# Side-chain requirements of a minibinder against a Streptomyces ricin B lectin domain

## The covered surface

The binder covered a patch of strands and loops on a ricin B lectin domain-containing protein from an unclassified Streptomyces. This surface combined a loop tyrosine, a stretch of small and nonpolar residues, and nearby acidic side chains.

Target sequence, possibly a single domain of the protein: MNRIARTAIWASALSLAGLAATAGQAQAVTGFQIQNKATGLCLAGTVDSPGHAAQIYEAPCGSSNTQRWANTKSNFVMTAGGLVSLCMSADSYGGVFTAGCGASSTWGQDWKVDSLNGSYTNFYNENKGCYLQVIGGEAACTPGWTGDSKQFRVYWG

Starting minibinder of 86 residues: MTIDDLNEEEKEILERLIKIRDEVKEKGLSEEEAKEKFKKLREEFGGSAAKYWRIFKVWRELDKDEEYDDPKEKFIKAFFYVMLND

In silico complex, binder last:
Amino acid sequence: MNRIARTAIWASALSLAGLAATAGQAQAVTGFQIQNKATGLCLAGTVDSPGHAAQIYEAPCGSSNTQRWANTKSNFVMTAGGLVSLCMSADSYGGVFTAGCGASSTWGQDWKVDSLNGSYTNFYNENKGCYLQVIGGEAACTPGWTGDSKQFRVYWG
Amino acid sequence: MTIDDLNEEEKEILERLIKIRDEVKEKGLSEEEAKEKFKKLREEFGGSAAKYWRIFKVWRELDKDEEYDDPKEKFIKAFFYVMLND
Repeated sequence: MNRIARTAIWASALSLAGLAATAGQAQAVTGFQIQNKATGLCLAGTVDSPGHAAQIYEAPCGSSNTQRWANTKSNFVMTAGGLVSLCMSADSYGGVFTAGCGASSTWGQDWKVDSLNGSYTNFYNENKGCYLQVIGGEAACTPGWTGDSKQFRVYWG
Repeated sequence: MTIDDLNEEEKEILERLIKIRDEVKEKGLSEEEAKEKFKKLREEFGGSAAKYWRIFKVWRELDKDEEYDDPKEKFIKAFFYVMLND
């Protein structure tokens, strides 16, 4: 502030607001929720060993770290895994689960998503050619892009 | 989930799925022929995608060690197209 210092500068207040905003932004970057349009519920993973496929379910959107995801390139990583990178994964049976990123060549872990800004959109598995869906409270990956059960939004709540 | 978790109707549907799988695998049904059988099955028993997903998960566990790649993909695609779209 010494360069603008001749001045009872509101920059201090702006700097404090900026610091608060920066702190809030840093927390918001740690993970987002993925909310289904049809149910209003959030995808929740299960923490298990990297070699195990662990079911992804829906739960009321809340503070649990098992509902927090990060996007790294084409992967969606459940942040509750900590040092263990657990990716949203699909298999050839329409299953959707958490499993170690790169732990099996047969698991599809590459997802295409057009928007992470809170708009509802499809999550397309590039490896299996299917769309993320909620059926009976569980995540699945099935052909066809239409319907609210296949619409998800990234939610920074 | 195991077969013991299914009610009688669900077990009957599962038996019908296994029969269709065997026809696709052994008789070489086309994807469209499999879809037609699934359409008839869904008309007969009704219900939502959640019902058929529940039954499919049991079928998946029974079939997971079977090797018949192209017929398996055909069966699964046909099932998903007909049974899991409401």

All structures and effects on binding were computed by a predictive model, and none was measured.

The starting design met the target with its third and fourth helices. Binder residues Phe56, Trp59, Arg60, Asp63, Lys72, Ile76 and Phe80 surrounded target Tyr93, while binder Trp53, Lys57 and Leu84 reached the region of target Ile135, Glu138 and Ala140. Each variant carried one change and was compared with the parent sequence, meaning the best design up to that point. A change was carried forward only where stated.

## The Tyr93 loop and Glu138

Ile76→Tyr, in helix 4 of the binder, reduced predicted binding. The isoleucine had rested against target Tyr93, whereas the variant could not be placed on the target with confidence. A larger, more polar ring may have fitted poorly among the side chains already gathered around that tyrosine.

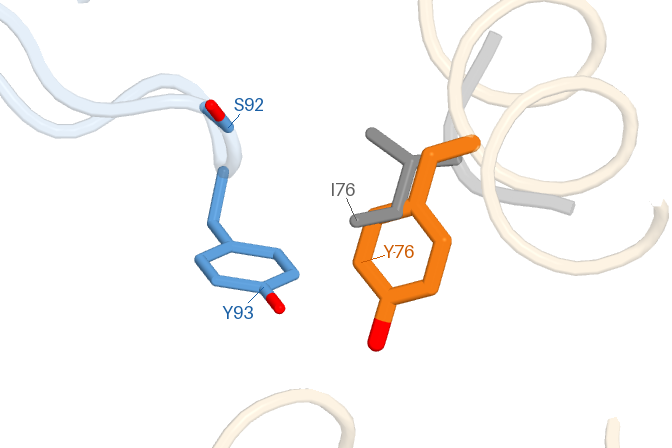
Ile76→Tyr near target Ser92 and Tyr93, with the old side chain in gray, the new one in orange and target residues in blue. Here and below, any dashes link polar atoms that lie close in one sampled model; only those that persist from model to model count as bonds in the text.

With Lys57→Asn, in helix 3, the modelled interaction became much weaker. The lysine had formed a salt bridge with target Glu138, and no reliable arrangement of the complex emerged after the change. Asparagine is shorter and uncharged, so loss of the charge pair was the likely cause.

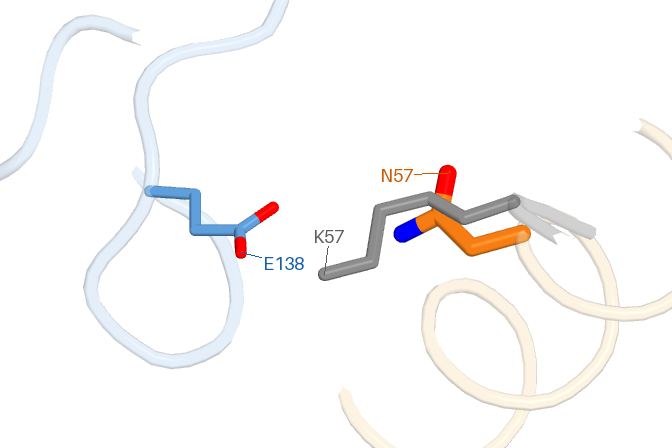
Lys57→Asn, shown with target Glu138.

Lys72→Leu, in helix 4, improved predicted binding and was carried forward. The lysine had both lain against target Tyr93 and hydrogen-bonded to it. Leucine kept only the packing, while binder Tyr68 gained a hydrogen bond to the backbone of target Ser92. A nonpolar side chain may have suited the ring better than a charged one, which is costly to shield from water.

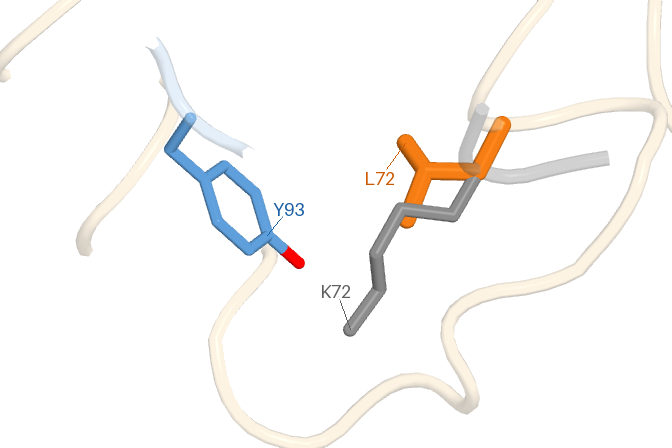
Lys72→Leu beside target Tyr93.

Tyr68→Gly, in the loop between helices 3 and 4, was expected to hurt binding. Besides its hydrogen bond, the tyrosine had been in close contact with target Ser92 and Tyr93, whereas glycine made no persistent contact. Removing the side chain probably uncovered this part of the target and may also have loosened the binder's loop.

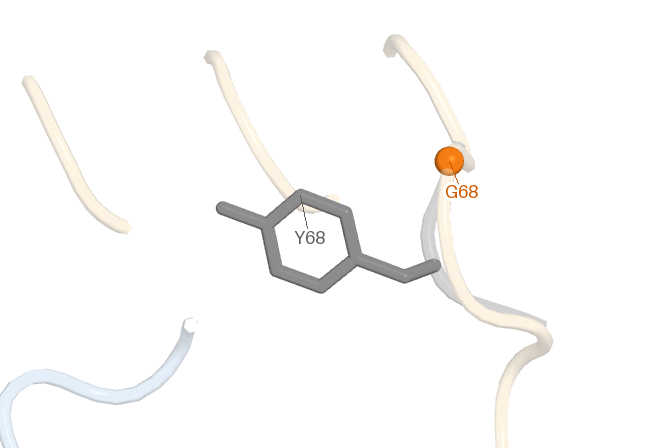
Tyr68→Gly, with the old binder laid onto the new pose and no target residue near enough to be drawn.

Lys57→Thr weakened the modelled interaction. The salt bridge to target Glu138 disappeared, and threonine found no lasting contact in its place. Together with the asparagine variant, this suggested that a short, neutral polar group could not substitute for the reach and charge of lysine.

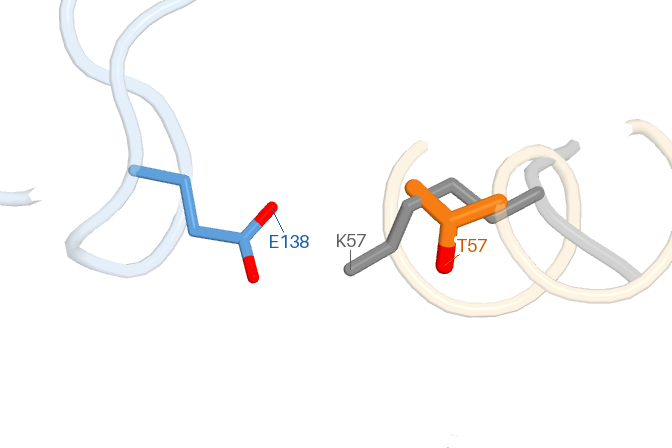
Lys57→Thr, shown with target Glu138.

Predicted binding was essentially unchanged by Tyr68→Met, and the parent sequence kept its tyrosine. Methionine gave up the hydrogen bond to the target backbone but still lay against Ser92 and Tyr93. Elsewhere, binder Asp63 gained a hydrogen bond to target Tyr93, and binder Tyr81 met target Pro143. Set beside the glycine variant, this implied that side-chain bulk mattered more at position 68 than the hydroxyl group.

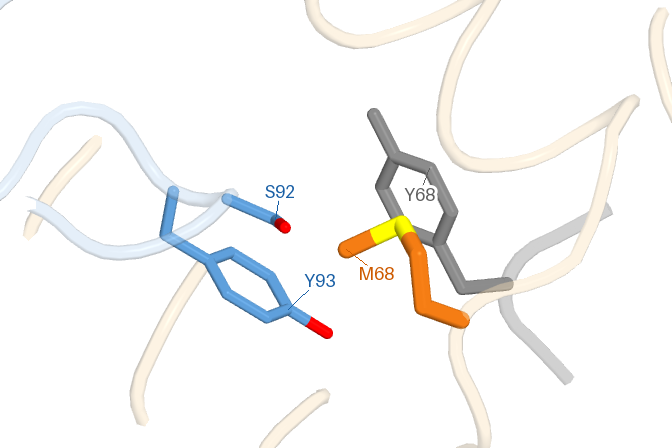
Tyr68→Met next to target Ser92 and Tyr93.

## The strand surface and its border with Tyr93

Leu84→Ser, near the end of helix 4, made the modelled interaction much stronger and entered the parent sequence. The backbone hydrogen bond to target Gln133 remained, although the leucine's contact with target Ile135 was lost. New hydrogen bonds joined binder Asn85 to target Gln133 and binder Asp63 to target Tyr93, while the one from binder Tyr68 to target Ser92 disappeared. A smaller residue may have let the helix end settle more comfortably against the strands, but the contacts did not fully explain so large a gain.

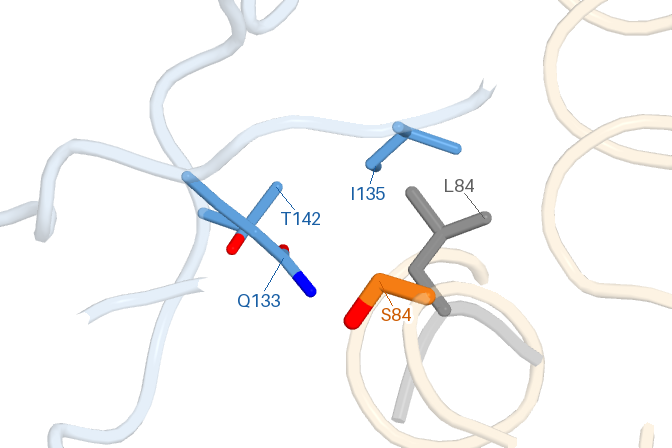
Leu84→Ser among target Gln133, Ile135 and Thr142.

Phe80→Lys, one helical turn earlier, sharply reduced predicted binding. The phenylalanine had spanned target Tyr93, Gly94, Thr142 and Pro143, and with lysine the binder's position became uncertain. The change presumably put a charge into a largely nonpolar contact that offered no acidic partner to compensate.

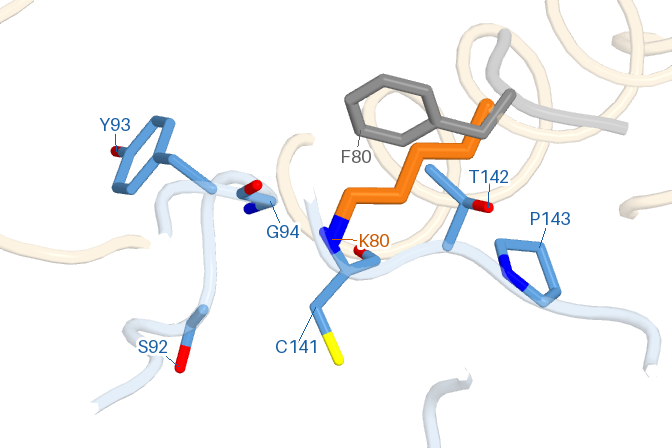
Phe80→Lys laid onto the earlier design's pose, with target Ser92, Tyr93, Gly94, Cys141, Thr142 and Pro143.

A large loss of predicted binding followed Trp53→Val in helix 3. Tryptophan had covered target Ile135 and Ala140 while donating a hydrogen bond to target Glu138, and the variant gave no dependable complex. Valine is hydrophobic but has neither the broad ring nor its NH group, and the loss of either could have contributed.

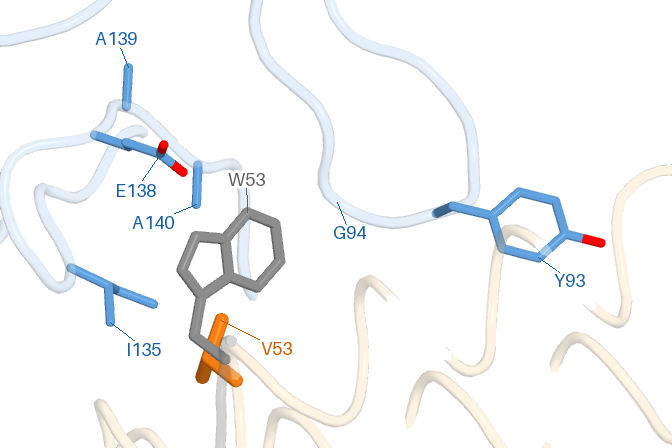
Trp53→Val laid onto the earlier design's pose, with target Tyr93, Gly94, Ile135, Glu138, Ala139 and Ala140.

Phe56→Val, also in helix 3, was expected to hurt binding severely. The phenyl ring had pressed against target Tyr93, and without it the binder could not be positioned reliably. Valine was probably too short to reach the tyrosine, and its branching next to the backbone is also less favorable in a helix.

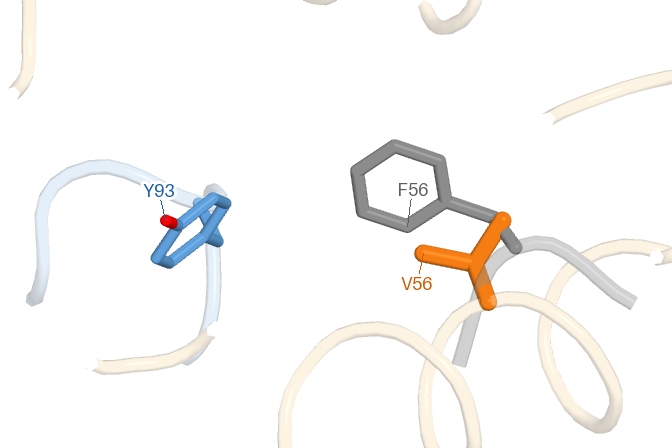
Phe56→Val beside target Tyr93.

The modelled interaction became far weaker with Phe80→Tyr. The new ring still touched target Gly94, Thr142 and Pro143 and formed a hydrogen bond to the backbone of target Tyr93. However, neither it nor binder Phe56 remained packed against that tyrosine. Accommodating the hydroxyl group appeared to disturb nonpolar contacts worth more than the added bond.

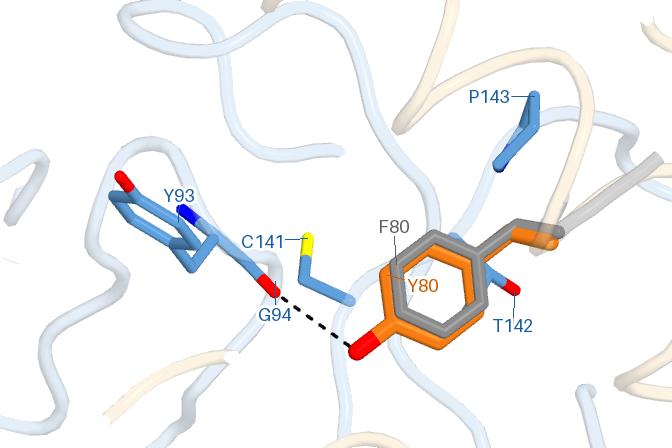
Phe80→Tyr with target Tyr93, Gly94, Cys141, Thr142 and Pro143.

Ser84→Tyr greatly reduced predicted binding. Serine had engaged target Gln133 through a backbone hydrogen bond, and the variant had no well-defined placement. Since serine outperformed both leucine and tyrosine, the simplest reading was that this position had little room for a bulky side chain.

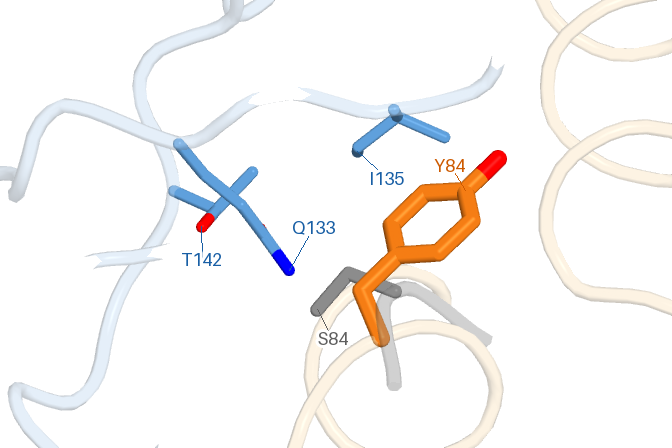
Ser84→Tyr among target Gln133, Ile135 and Thr142.

## Around Tyr93, from Asp91 to Pro143

Trp59→Met, in helix 3, gave a weaker modelled interaction. Tryptophan had flanked target Tyr93, but methionine did not stay in contact with the target, and the hydrogen bond from binder Asp63 to the same tyrosine was also lost. The broad, rigid indole probably formed a wall beside the tyrosine that a slender, flexible chain could not replace.

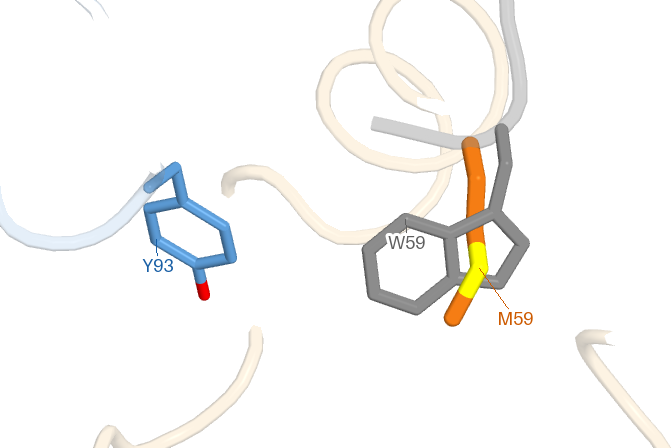
Trp59→Met beside target Tyr93.

Leu72→Met made little difference to predicted binding, so leucine was retained. Methionine only grazed target Tyr93, against which leucine had packed. Binder Arg60 gained a salt bridge to target Asp91, while binder Asp63 lost its hydrogen bond to target Tyr93. These shifts may have offset each other, and the result was consistent with position 72 accepting either nonpolar side chain.

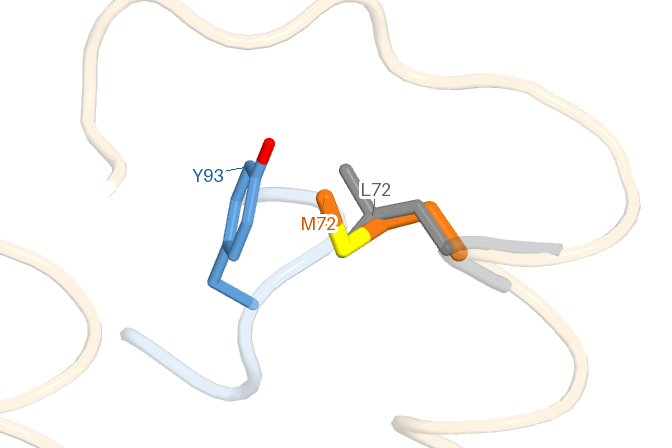
Leu72→Met, shown with target Tyr93.

Phe80→Leu was expected to help binding, and the variant became the parent sequence. Of the phenylalanine's contacts, leucine kept only that with target Pro143. Binder Tyr81 also came against this proline, and binder Arg60 formed a salt bridge with target Asp91. Meanwhile, target Tyr93 lost its hydrogen bond with binder Asp63 and its contact with binder Leu72. Considered with the lysine and tyrosine variants, this suggested that position 80 needed a fully nonpolar side chain, and that a smaller one let its neighbors approach the target more favorably.

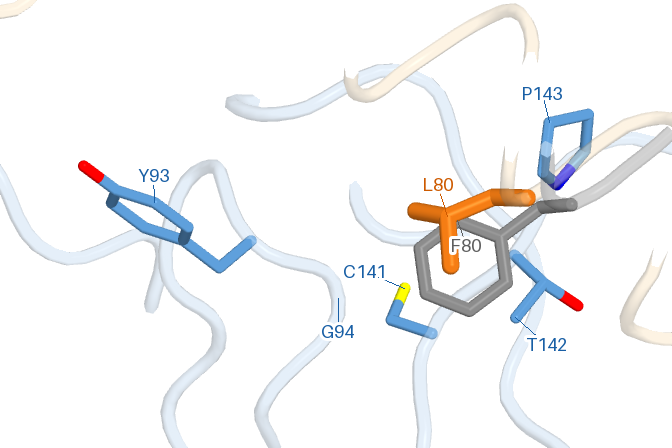
Phe80→Leu with target Tyr93, Gly94, Cys141, Thr142 and Pro143.

Predicted binding fell steeply with Arg60→Leu in helix 3. Arginine had lain along target Tyr93 while pairing with target Asp91, and no trustworthy bound arrangement was found for the variant. Leucine could offer nonpolar surface, but it lacked the length and charge that probably allowed arginine to serve both partners.

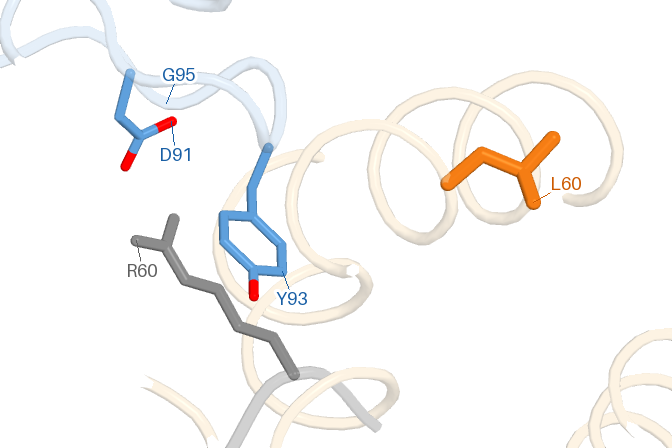
Arg60→Leu laid onto the earlier design's pose, with target Asp91, Tyr93 and Gly95.

Asp63→Glu, further along helix 3, left the modelled interaction about as strong as before and was not adopted. In this parent sequence the aspartate had no stable contact with the target, and the longer glutamate merely brushed target Tyr93, although binder Leu72 regained its contact with that ring. Position 63 seemed peripheral enough to tolerate either acidic residue.

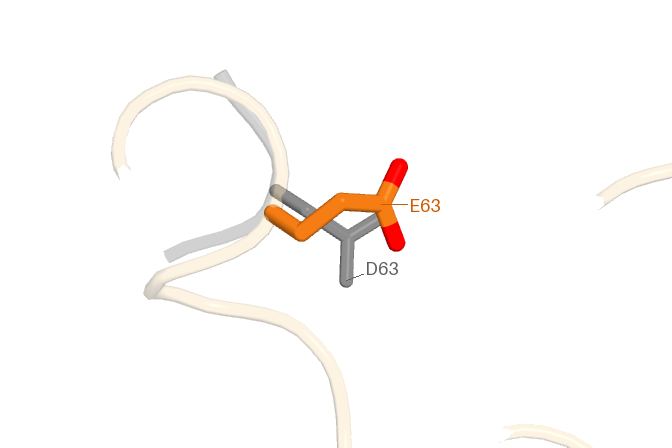
Asp63→Glu, with no target residue near enough to be drawn.

Phe56→Leu had no appreciable effect on predicted binding, and phenylalanine stayed in the parent sequence. Leucine touched target Tyr93 more lightly than the ring had, but binder Leu72 returned to that tyrosine and binder Tyr68 regained its hydrogen bond to the backbone of target Ser92. Aromaticity therefore appeared dispensable here. Leucine's extra length and better fit to a helix may explain the contrast with valine, although the two were tested in different parent sequences.

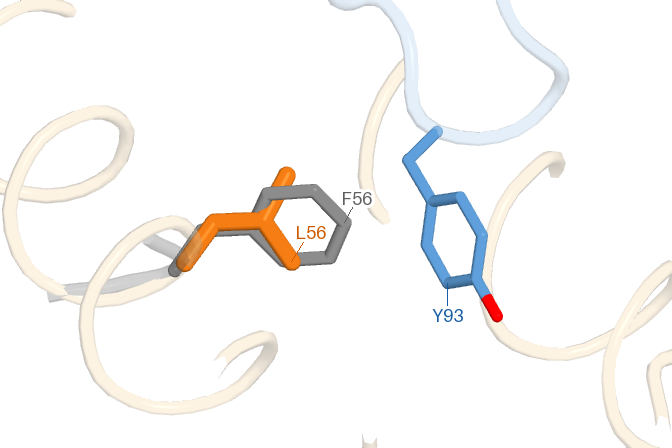
Phe56→Leu beside target Tyr93.

## The interface as a whole

The best design combined Lys72→Leu, Leu84→Ser and Phe80→Leu, all in helix 4. Its predicted binding was far stronger than that of the starting design, and its interface was modelled with confidence.

Final sequence: MTIDDLNEEEKEILERLIKIRDEVKEKGLSEEEAKEKFKKLREEFGGSAAKYWRIFKVWRELDKDEEYDDPLEKFIKAFLYVMSND

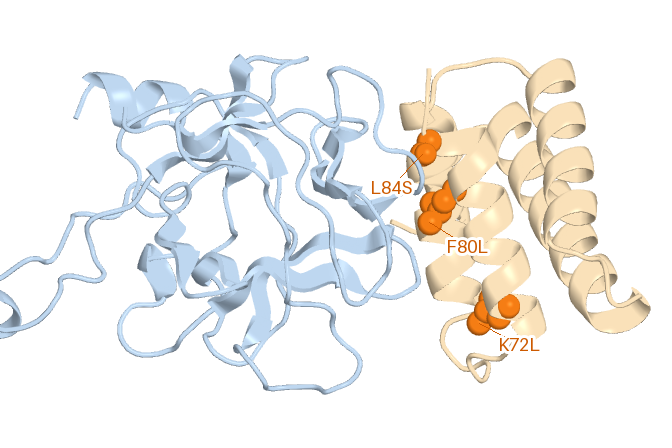
The whole final complex, with the target in pale blue, the binder in pale orange and the side chains that differ from the start as orange spheres.

The predictions favored a binder that enclosed target Tyr93 in substantial, mostly nonpolar side chains: phenylalanine or leucine at position 56, tryptophan at 59, tyrosine or methionine at 68, and isoleucine at 76, with leucine or methionine nearby at 72. They also favored long, positively charged residues opposite the acidic groups, with binder Lys57 paired to target Glu138 and binder Arg60 to target Asp91. On the strands, binder Trp53 supplied both a broad surface over target Gly94, Ile135 and Ala140 and a hydrogen bond to target Glu138.

Toward the end of helix 4, the predictions favored smaller side chains, with leucine at position 80 joining binder Tyr81 against target Pro143, and serine at 84 beside target Gln133 and Thr142. They disfavored a charge or hydroxyl group at 80, bulk at 84, tyrosine at 76, valine at 53 or 56, methionine at 59, glycine at 68, and shorter neutral residues at 57 or 60. A side chain's fit with its neighbors appeared to matter more to predicted binding than how much of the target it touched by itself.